The target is a gamma-glutamylcyclotransferase from Gammaproteobacteria, or possibly one domain of that enzyme.

Target sequence: MSTLVAVYGTLKRGCSNHGLLQHSNFIGEDCLTCITLYDLGPYPGAKLQASQGIVVEVFDVDDREMQLLDNLEEYLADAPDQGMYDRQQVMTRFGLAWIYLYNRPVDEASAQRSGSWQAV

The site combines a hydrophobic patch, formed by Leu20, Leu68 and Leu72, with polar neighbours including Asn17, Gln22, His23, Arg64, Asn71, Glu73 and Glu74. Loops bearing Pro42, Tyr43 and Met84 extend this surface.

The starting design is an 82-residue minibinder: MTEAEIYAEIFADRLREIQEQKDAVDFDSEEDIEFYIFMDKALRKFFRELAYVDSLEDARAALDDLLEEIREFREKQRREAQ

The predicted pose of the binder on its target:
């Protein structure tokens, strides 16, 4: 089974966790106005909040790769609002894709409402 | 060298040790992927909790605990692989 995932942070090509997607098919980039990014230290988190466009990378992942991502993000399928991240489907130019959404409080002053997340 | 500079150097060295282990992971190995994910989650937890630490000594102890957890996880993997 294959599935689309939109990533915006450490899983992007050239970023620290991308190795987990090294065998996934890169589909393309999109710009999503439905999410805002927040600074969580060495990594970002997204909330479903309107923005002027956040660049994401879309990958086609298999069931095993999806399980690895759920583990990394601490997504709890039985209690989605209790994990570190939830995930939901959003429309991209490539179709519906899963995106990880940070469940915990964020510093509103750290909001990024446009562009690409830049790893330091 | 001040106390703060000494602790900063110790922190940098310990975090570099963890990063070196993450950099050495073989993403074609299921065992190595499992270890990678464990280390990444443990680091994220460490940084979240560091905000509540009262002293450099307590921060150092938390970092030493993190290194021990990482070591113990890898040792368990190696035992189970035999």
């Amino acid at each position: 089974m294959s599935t689309l995932v939109a990533v915006y942070g450490t899983l992007k090509r050239g970023c620290s966790n991308h190795g987990l997607l090294q065998h996934s098919n890169f589909i393309g980039e999109d710009c999503l106005t439905c999410i805002t990014l927040y600074d969580l230290g060495p990594y970002p988190g997204a909330k479903l909040q309107a923005s002027q466009g956040i660049v994401v990378e879309v990958f086609d992942v298999d069931d095993r790769e999806m399980q690895l991502l759920d583990n990394l993000e601490e997504y709890l399928a039985d209690a989605p609002d209790q994990g570190m991240y939830d995930r939901q489907q959003v429309m991209t130019r490539f179709g519906l894709a899963w995106i990880y959404l940070y469940n915990r409080p964020v510093d509103e002053a750290s909001a990024q409402r446009s562009g690409s997340w830049q790893a330091v | 060298m001040t106390e703060a500079e000494i602790y900063a150097e110790i922190f940098a060295d310990r975090l570099r040790e963890i990063q070196e282990q993450k950099d050495a992971v073989d993403f074609d190995s299921e065992e190595d992927i499992e270890f990678y994910i464990f280390m990444d989650k443990a680091l994220r937890k460490f940084f979240r909790e560091l905000a509540y630490v009262d002293s450099l000594e307590d921060a150092r102890a938390a970092l030493d605990d993190l290194l021990e957890e990482i070591r113990e996880f890898r040792e368990k993997q190696r035992r189970e692989a035999q």

It meets the site with its second helix and the preceding loop. Each design below is made from, and compared with, the best so far, called the incumbent. All structures and binding effects come from computation rather than measurement.

## Design 1: Arg44 to Val

Binder Arg44, in the second helix, rests against target Tyr43 and forms a salt bridge with Glu73. Replacing it with Val is expected to hurt greatly, and the starting design stays. Val still touches Tyr43 but has no charge to offer Glu73, so the lost ion pair is the likely cost.

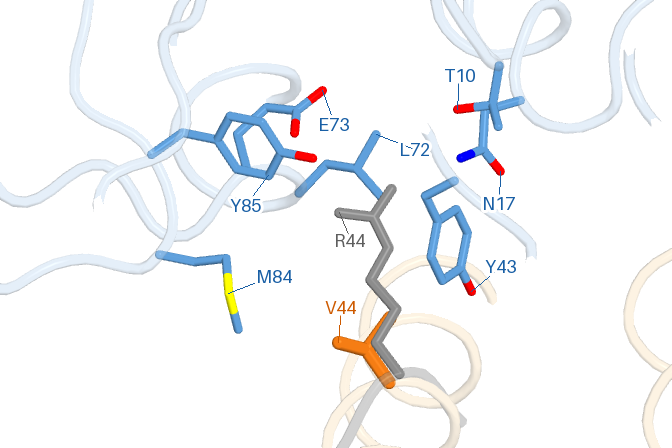
Arg44 to Val, with the old side chain gray, the new one orange and target residues, including Tyr43 and Glu73, blue. Only one of the repeated predictions is pictured each time, with dashes for its possible hydrogen bonds; the discussion ignores those that don't recur across predictions.

## Design 2: Phe27 to Leu

In the binder's loop, Phe27 lies against target Gly19, Leu20 and Gln22, and its backbone hydrogen-bonds to Gln22. Leu is expected to make little difference and is not adopted.

It keeps the packing with Gly19 and Gln22 but loses the backbone bond, and both it and binder Ile37 leave target Leu20. Binder Lys22 gains a hydrogen bond to target Asn17, while binder Glu5 nears the like charge of target Asp39. Gains and losses may roughly cancel.

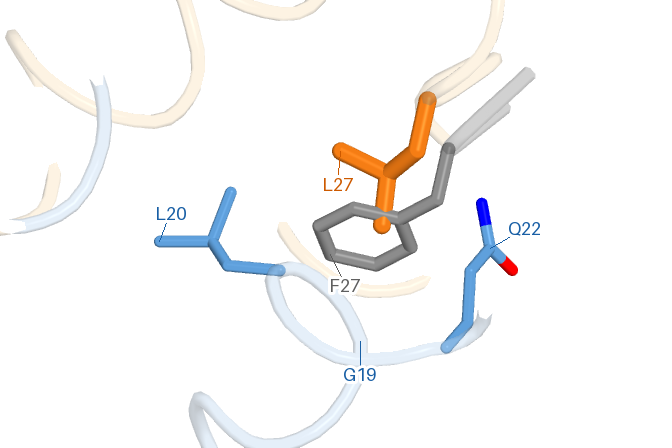
Phe27 to Leu beside target Gly19, Leu20 and Gln22.

## Design 3: Positions 27, 28, 41 and 47

This design combines Phe27 to Asn, Asp28 to His, Lys41 to Met and Phe47 to Val. Besides the contacts of Phe27, the old residues supply hydrogen bonds to target Gln22 and His23 (Asp28) and Asn71 (Lys41), and packing against Glu74 (Lys41) and Pro42 (Phe47).

Together the substitutions are expected to hurt severely. No reliable bound arrangement emerges, and the damage cannot be assigned to any one of them.

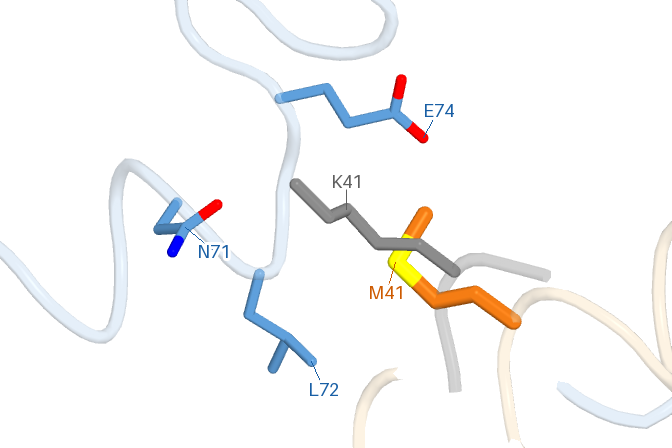
Lys41 to Met, overlaid on the incumbent's pose, near target Asn71, Leu72 and Glu74.

## Design 4: Ser55 to Thr

Ser55 lies in a binder loop with no lasting contact to the target. With Thr there, binding is expected to be essentially unchanged, and the incumbent stands. Thr also stays clear of the target, which probably leaves its extra methyl group little to affect.

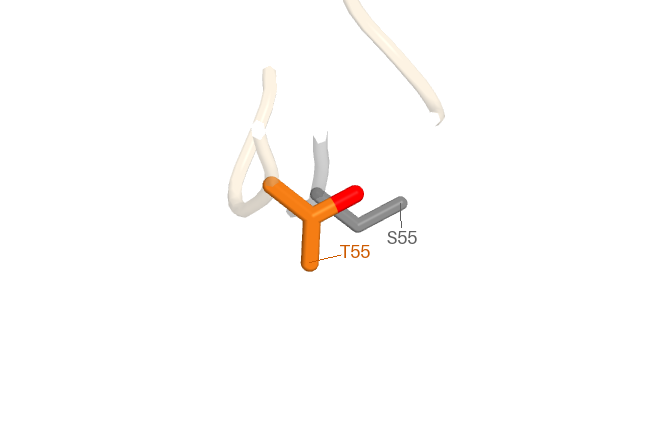
Ser55 to Thr, with no target residue near enough to draw.

## Design 5: Arg48 to Asp

Late in the second helix, binder Arg48 leans on target Met84. The change to Asp is expected to hurt. Asp hydrogen-bonds to target Tyr43 but gives up Met84, suggesting that the new bond does not repay the packing of the long arginine side chain.

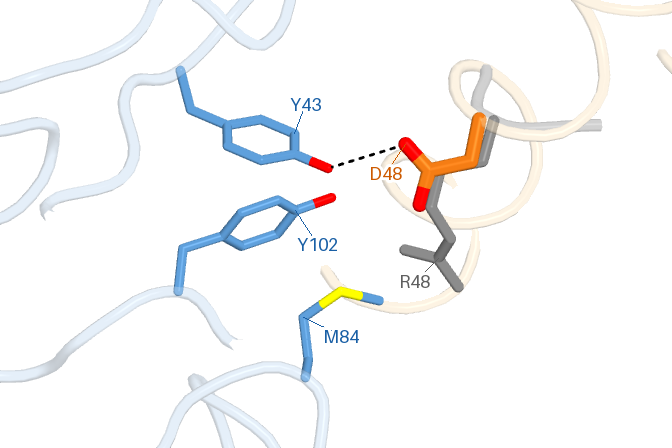
Arg48 to Asp among target Tyr43, Met84 and Tyr102.

## Design 6: Ile37 to Leu

Binder Ile37 sits on the hydrophobic patch, touching target Leu20, Leu68, Asn71 and Leu72. Its isomer Leu is expected to hurt greatly. Leu retains only Asn71 and Leu72, and a new salt bridge from binder Arg44 to target Glu74 does not compensate. Leu branches one carbon farther from the backbone than Ile, so the patch appears to select for shape as well as hydrophobicity.

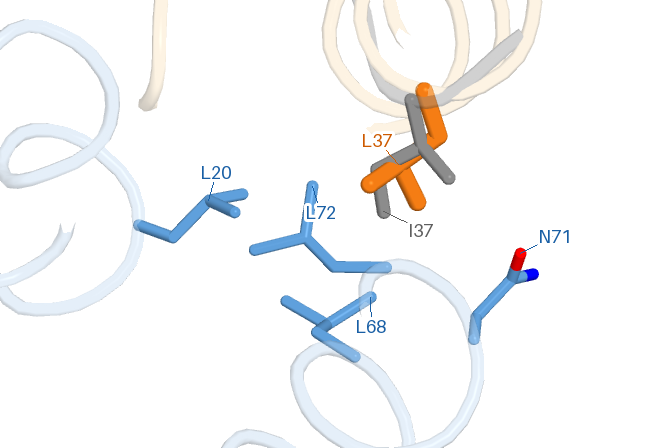
Ile37 to Leu with target Leu20, Leu68, Asn71 and Leu72.

## Design 7: Positions 27, 28, 41 and 44

The substitutions are Phe27 to Arg, Asp28 to Arg, Lys41 to Val and Arg44 to Asn. The old loop residues engage the target around Gln22, while the helix residues reach Asn71, Glu74, Tyr43 and Glu73.

This set is expected to hurt badly, and the binder can no longer be placed with confidence. Disturbing loop and helix together may remove too much support, though the individual effects are unknown.

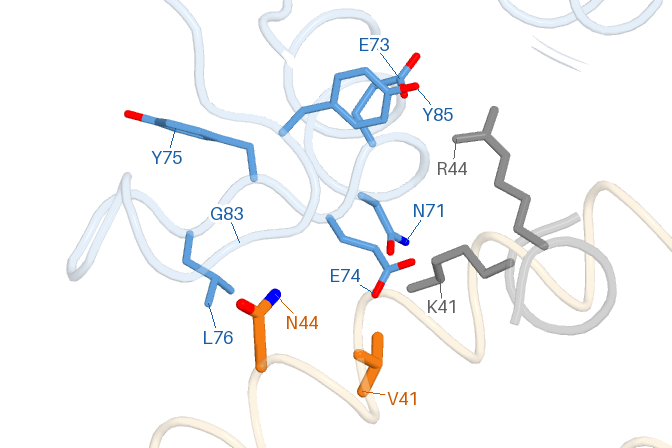
Arg44 to Asn and Lys41 to Val, overlaid on the incumbent's pose, near target Asn71, Glu73 and Glu74.

## Design 8: Tyr36 to Phe

Tyr36, in the binder's second helix, lies against target Asn17 and hydrogen-bonds to it and to the backbone of Ser16. Phe, which lacks the hydroxyl, is expected to help, and this design becomes the incumbent.

The hydrogen bonds disappear, but the ring keeps Asn17 and now meets target Leu20. A hydroxyl must shed water to bond at an interface, so those bonds may have been worth less than the added hydrophobic contact.

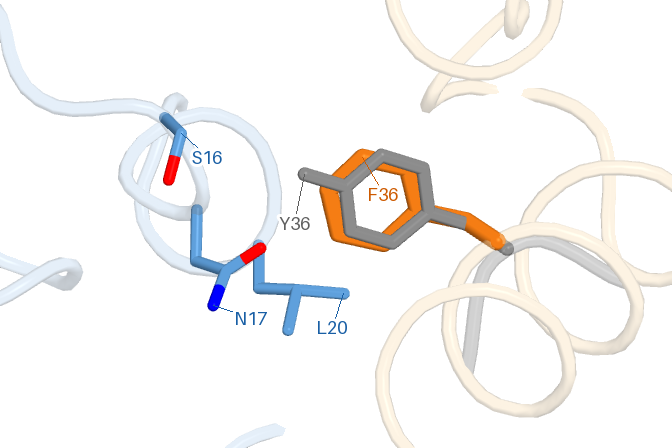
Tyr36 to Phe beside target Ser16, Asn17 and Leu20.

## Design 9: Ile37 to Arg

Binder Ile37 still spans the target's leucine patch and Asn71. Putting Arg there is expected to hurt severely. Arg only grazes Asn71, and binder Phe27, Asp28 and Phe36 lose contacts with target Gln22, His23 and Leu20, respectively. New hydrogen bonds elsewhere, to target Ser16 and Arg64, do not make up for this. A long, charged side chain probably cannot settle on the leucines and shifts the surrounding interface.

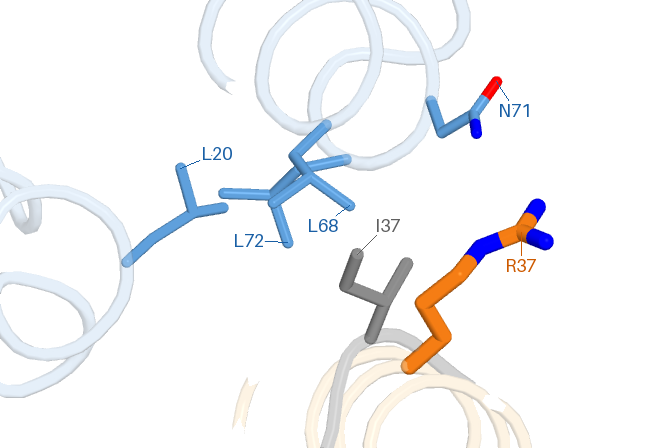
Ile37 to Arg with target Leu20, Leu68, Asn71 and Leu72.

## Design 10: Lys41 to Ala

Binder Lys41 hydrogen-bonds to target Asn71 and lies along Glu74. Trimming it to Ala is expected to hurt. Ala scarcely reaches Glu74, while binder Ile37 loses target Leu20 and Leu68, and binder Arg48 loses Met84. The lysine thus seems to help seat the helix, beyond making its own contacts.

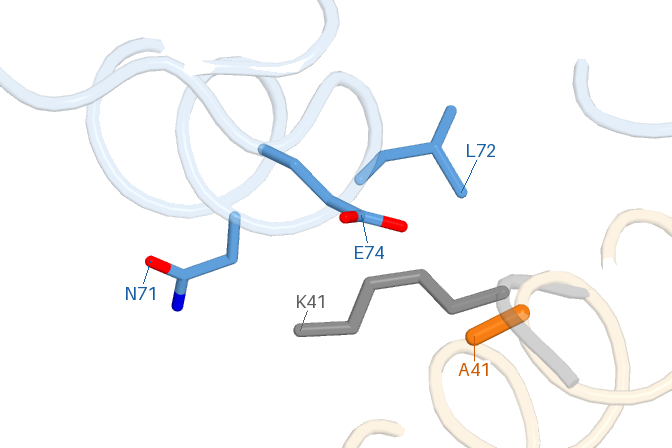
Lys41 to Ala near target Asn71, Leu72 and Glu74.

## Design 11: Positions 22, 27, 30 and 44

Here the binder takes Lys22 to Trp, Phe27 to Leu, Glu30 to Lys and Arg44 to Met. Lys22, in the first helix, brushes target Asn17, and Phe27 covers Gly19, Leu20 and Gln22. Glu30 and Arg44 pair with target Arg64 and Glu73, respectively.

The combination is expected to hurt greatly and yields no dependable pose. Removing the salt bridges and putting a positive charge near Arg64 is a plausible cause, but it is not isolated.

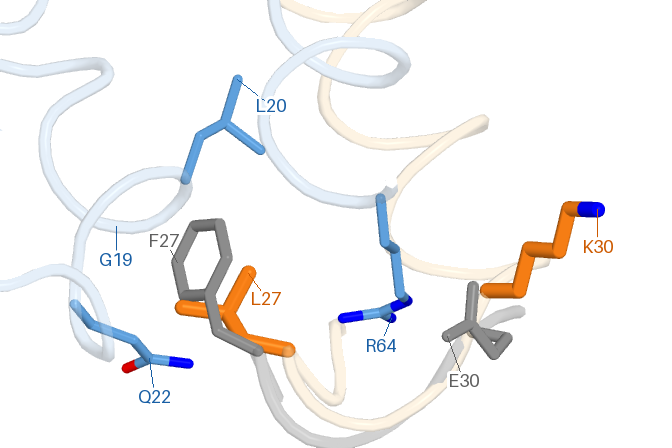
Phe27 to Leu and Glu30 to Lys with target Gly19, Leu20, Gln22 and Arg64.

## Design 12: Phe27 to Ser

Binder Phe27, resting on target Gly19, Leu20 and Gln22, becomes the small, polar Ser. The substitution is expected to hurt.

Ser keeps Gln22 and hydrogen-bonds to target His23 and, through its backbone, Arg64. However, binder Asp28 loses its own bond to His23, and Ile37 comes away from target Leu20 and Leu68. Hydrophobic bulk in the loop may help hold the helix over the patch.

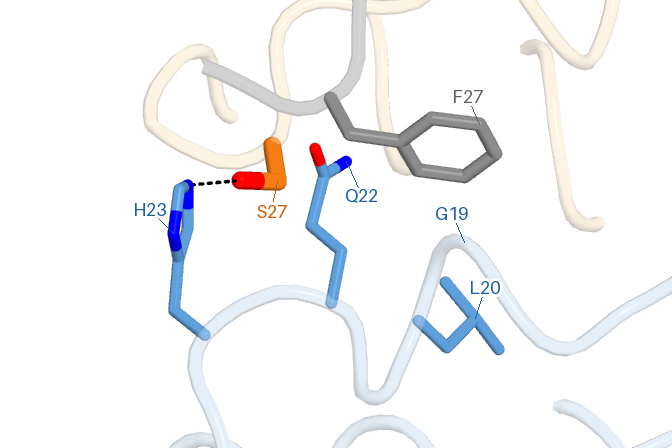
Phe27 to Ser beside target Gly19, Leu20, Gln22 and His23.

## Design 13: Positions 27, 30, 41 and 44

Phe27 to Met, Glu30 to Val, Lys41 to Asn and Arg44 to Glu replace residues whose target partners include Gly19, Arg64, Asn71 and Glu73, respectively. Taken together, they are expected to hurt badly. The bound geometry is too uncertain to give contacts. Glu at position 44 might be repelled by target Glu73, although any of the substitutions could contribute.

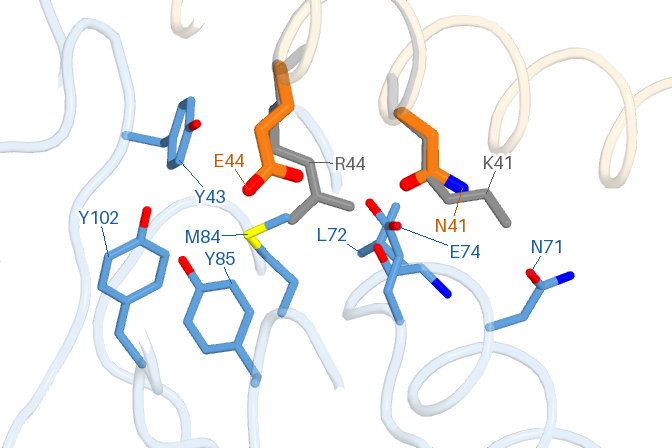
Arg44 to Glu and Lys41 to Asn, overlaid on the incumbent's pose, near target Tyr43, Asn71 and Glu74.

## Design 14: Arg48 to Lys

In the incumbent, binder Arg48 touches target Met84 and lies near the like charge of Arg104. Lys preserves the positive charge, yet is expected to hurt. It remains near Arg104 but loses Met84, apparently keeping the repulsion without the packing that offsets it. Asp lost the same contact.

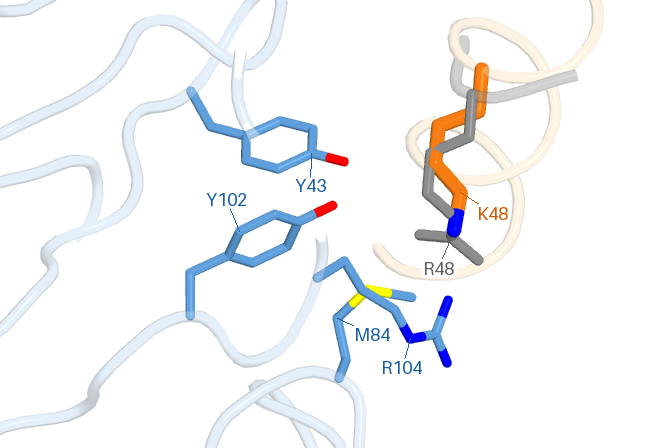
Arg48 to Lys among target Tyr43, Met84, Tyr102 and Arg104.

## Design 15: Phe27 to Leu, alongside Phe36

Leu again replaces binder Phe27, which contacts target Gly19, Leu20 and Gln22, now in a binder carrying Phe36. Here it is expected to help, and it is carried into the new incumbent.

Leu27 packs only against Gly19, while the backbone of binder Arg44 gains a hydrogen bond to target Tyr43. Since Phe36 already covers target Leu20, the ring at position 27 may have become dispensable. A substitution that is neutral in one background can be useful in another.

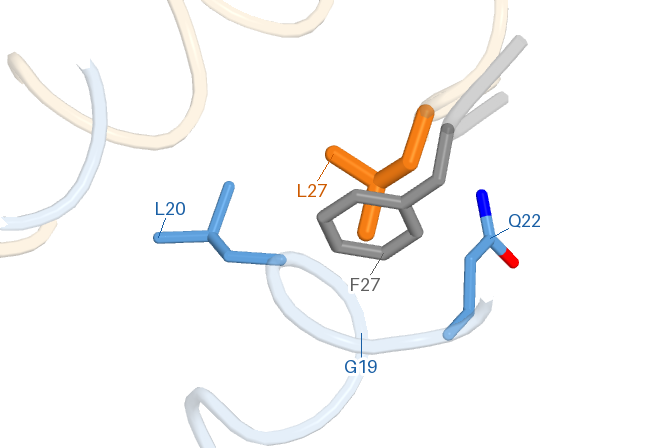
Phe27 to Leu near target Gly19, Leu20 and Gln22.

## Design 16: Phe36 to Leu

Binder Phe36 lies across target Asn17 and Leu20. Exchanging it for Leu is expected to hurt. Leu holds Leu20 but not Asn17, and binder Lys41 loses target Leu72, though binder Leu27 picks up Gln22. The broad ring probably spans this polar and hydrophobic boundary better than a branched chain.

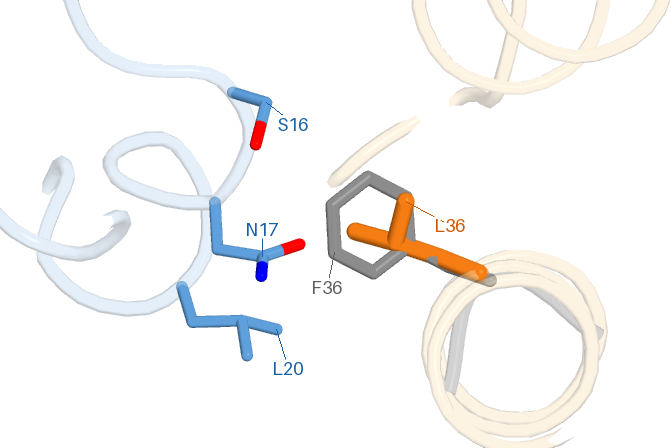
Phe36 to Leu beside target Ser16, Asn17 and Leu20.

## Design 17: Phe47 to His

Binder Phe47 rests on target Pro42. His is expected neither to help nor to hurt appreciably, so Phe stays. The smaller ring also meets Pro42, suggesting that either flat face suits the proline. Elsewhere, binder Lys22 gains a hydrogen bond to the backbone of target Ser16, while binder Asp28 and Arg44 lose theirs to His23 and Tyr43.

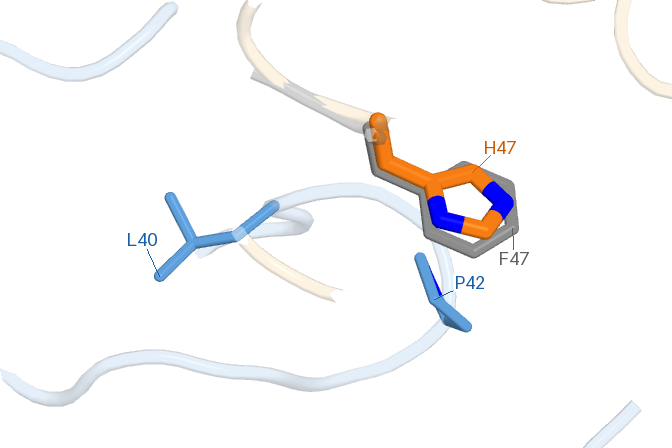
Phe47 to His near target Leu40 and Pro42.

## Design 18: Positions 3, 21, 47 and 51

Glu3 to Gln and Gln21 to Val, in the binder's first helix, join Phe47 to His and Ala51 to Lys in the second. Of the old residues, only Phe47 consistently touches the target, at Pro42. The group is expected to help, and all four substitutions are kept.

His47 maintains the proline contact, Lys51 just brushes target Leu40, and Gln3 and Val21 make no persistent contact. These contacts do not explain the gain. His47 alone was neutral, and no single substitution can be credited.

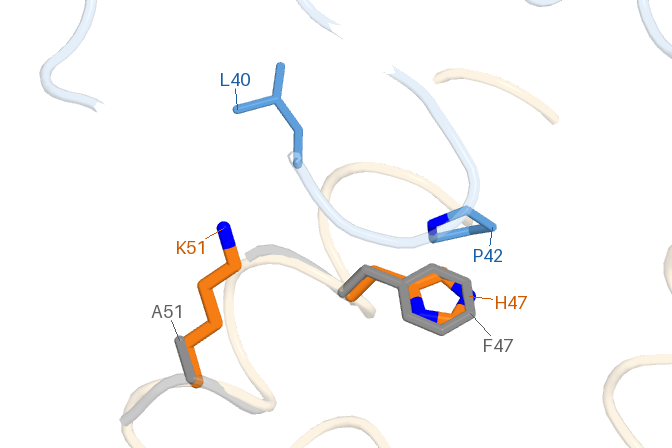
Phe47 to His and Ala51 to Lys near target Leu40 and Pro42.

## What the target wants

Design 18 is the best overall, with a confidently modelled interface and predicted binding far better than the start. It carries Glu3 to Gln, Gln21 to Val, Phe27 to Leu, Tyr36 to Phe, Phe47 to His and Ala51 to Lys.

Its sequence: MTQAEIYAEIFADRLREIQEVKDAVDLDSEEDIEFFIFMDKALRKFHRELKYVDSLEDARAALDDLLEEIREFREKQRREAQ

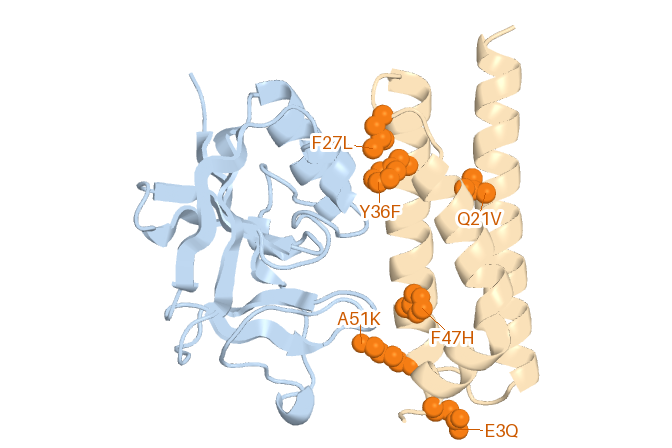
The whole final complex, with the target pale blue, the binder pale orange and side chains that differ from the start as orange spheres.

The predictions favor a closely fitted hydrophobic centre. Binder position 37 prefers Ile over the target's leucine patch, and position 36 prefers Phe across target Asn17 and Leu20. Loop position 27 does best with a hydrophobic residue, Leu once Phe36 is present.

Around this centre, they favor long, basic binder residues: Lys41 at target Asn71 and Glu74, Arg44 paired with Glu73, and Arg48 against Met84. Position 47 accepts Phe or His on target Pro42. Binder Asp28 and Glu30 keep polar links to target His23 and Arg64, though neither was changed alone.

The predictions disfavor Leu or Arg at 37, Ser at 27, Leu at 36, shorter side chains at 41, 44 or 48, and replacing several interface residues at once. In these designs, a new polar contact is generally a poor trade for lost packing.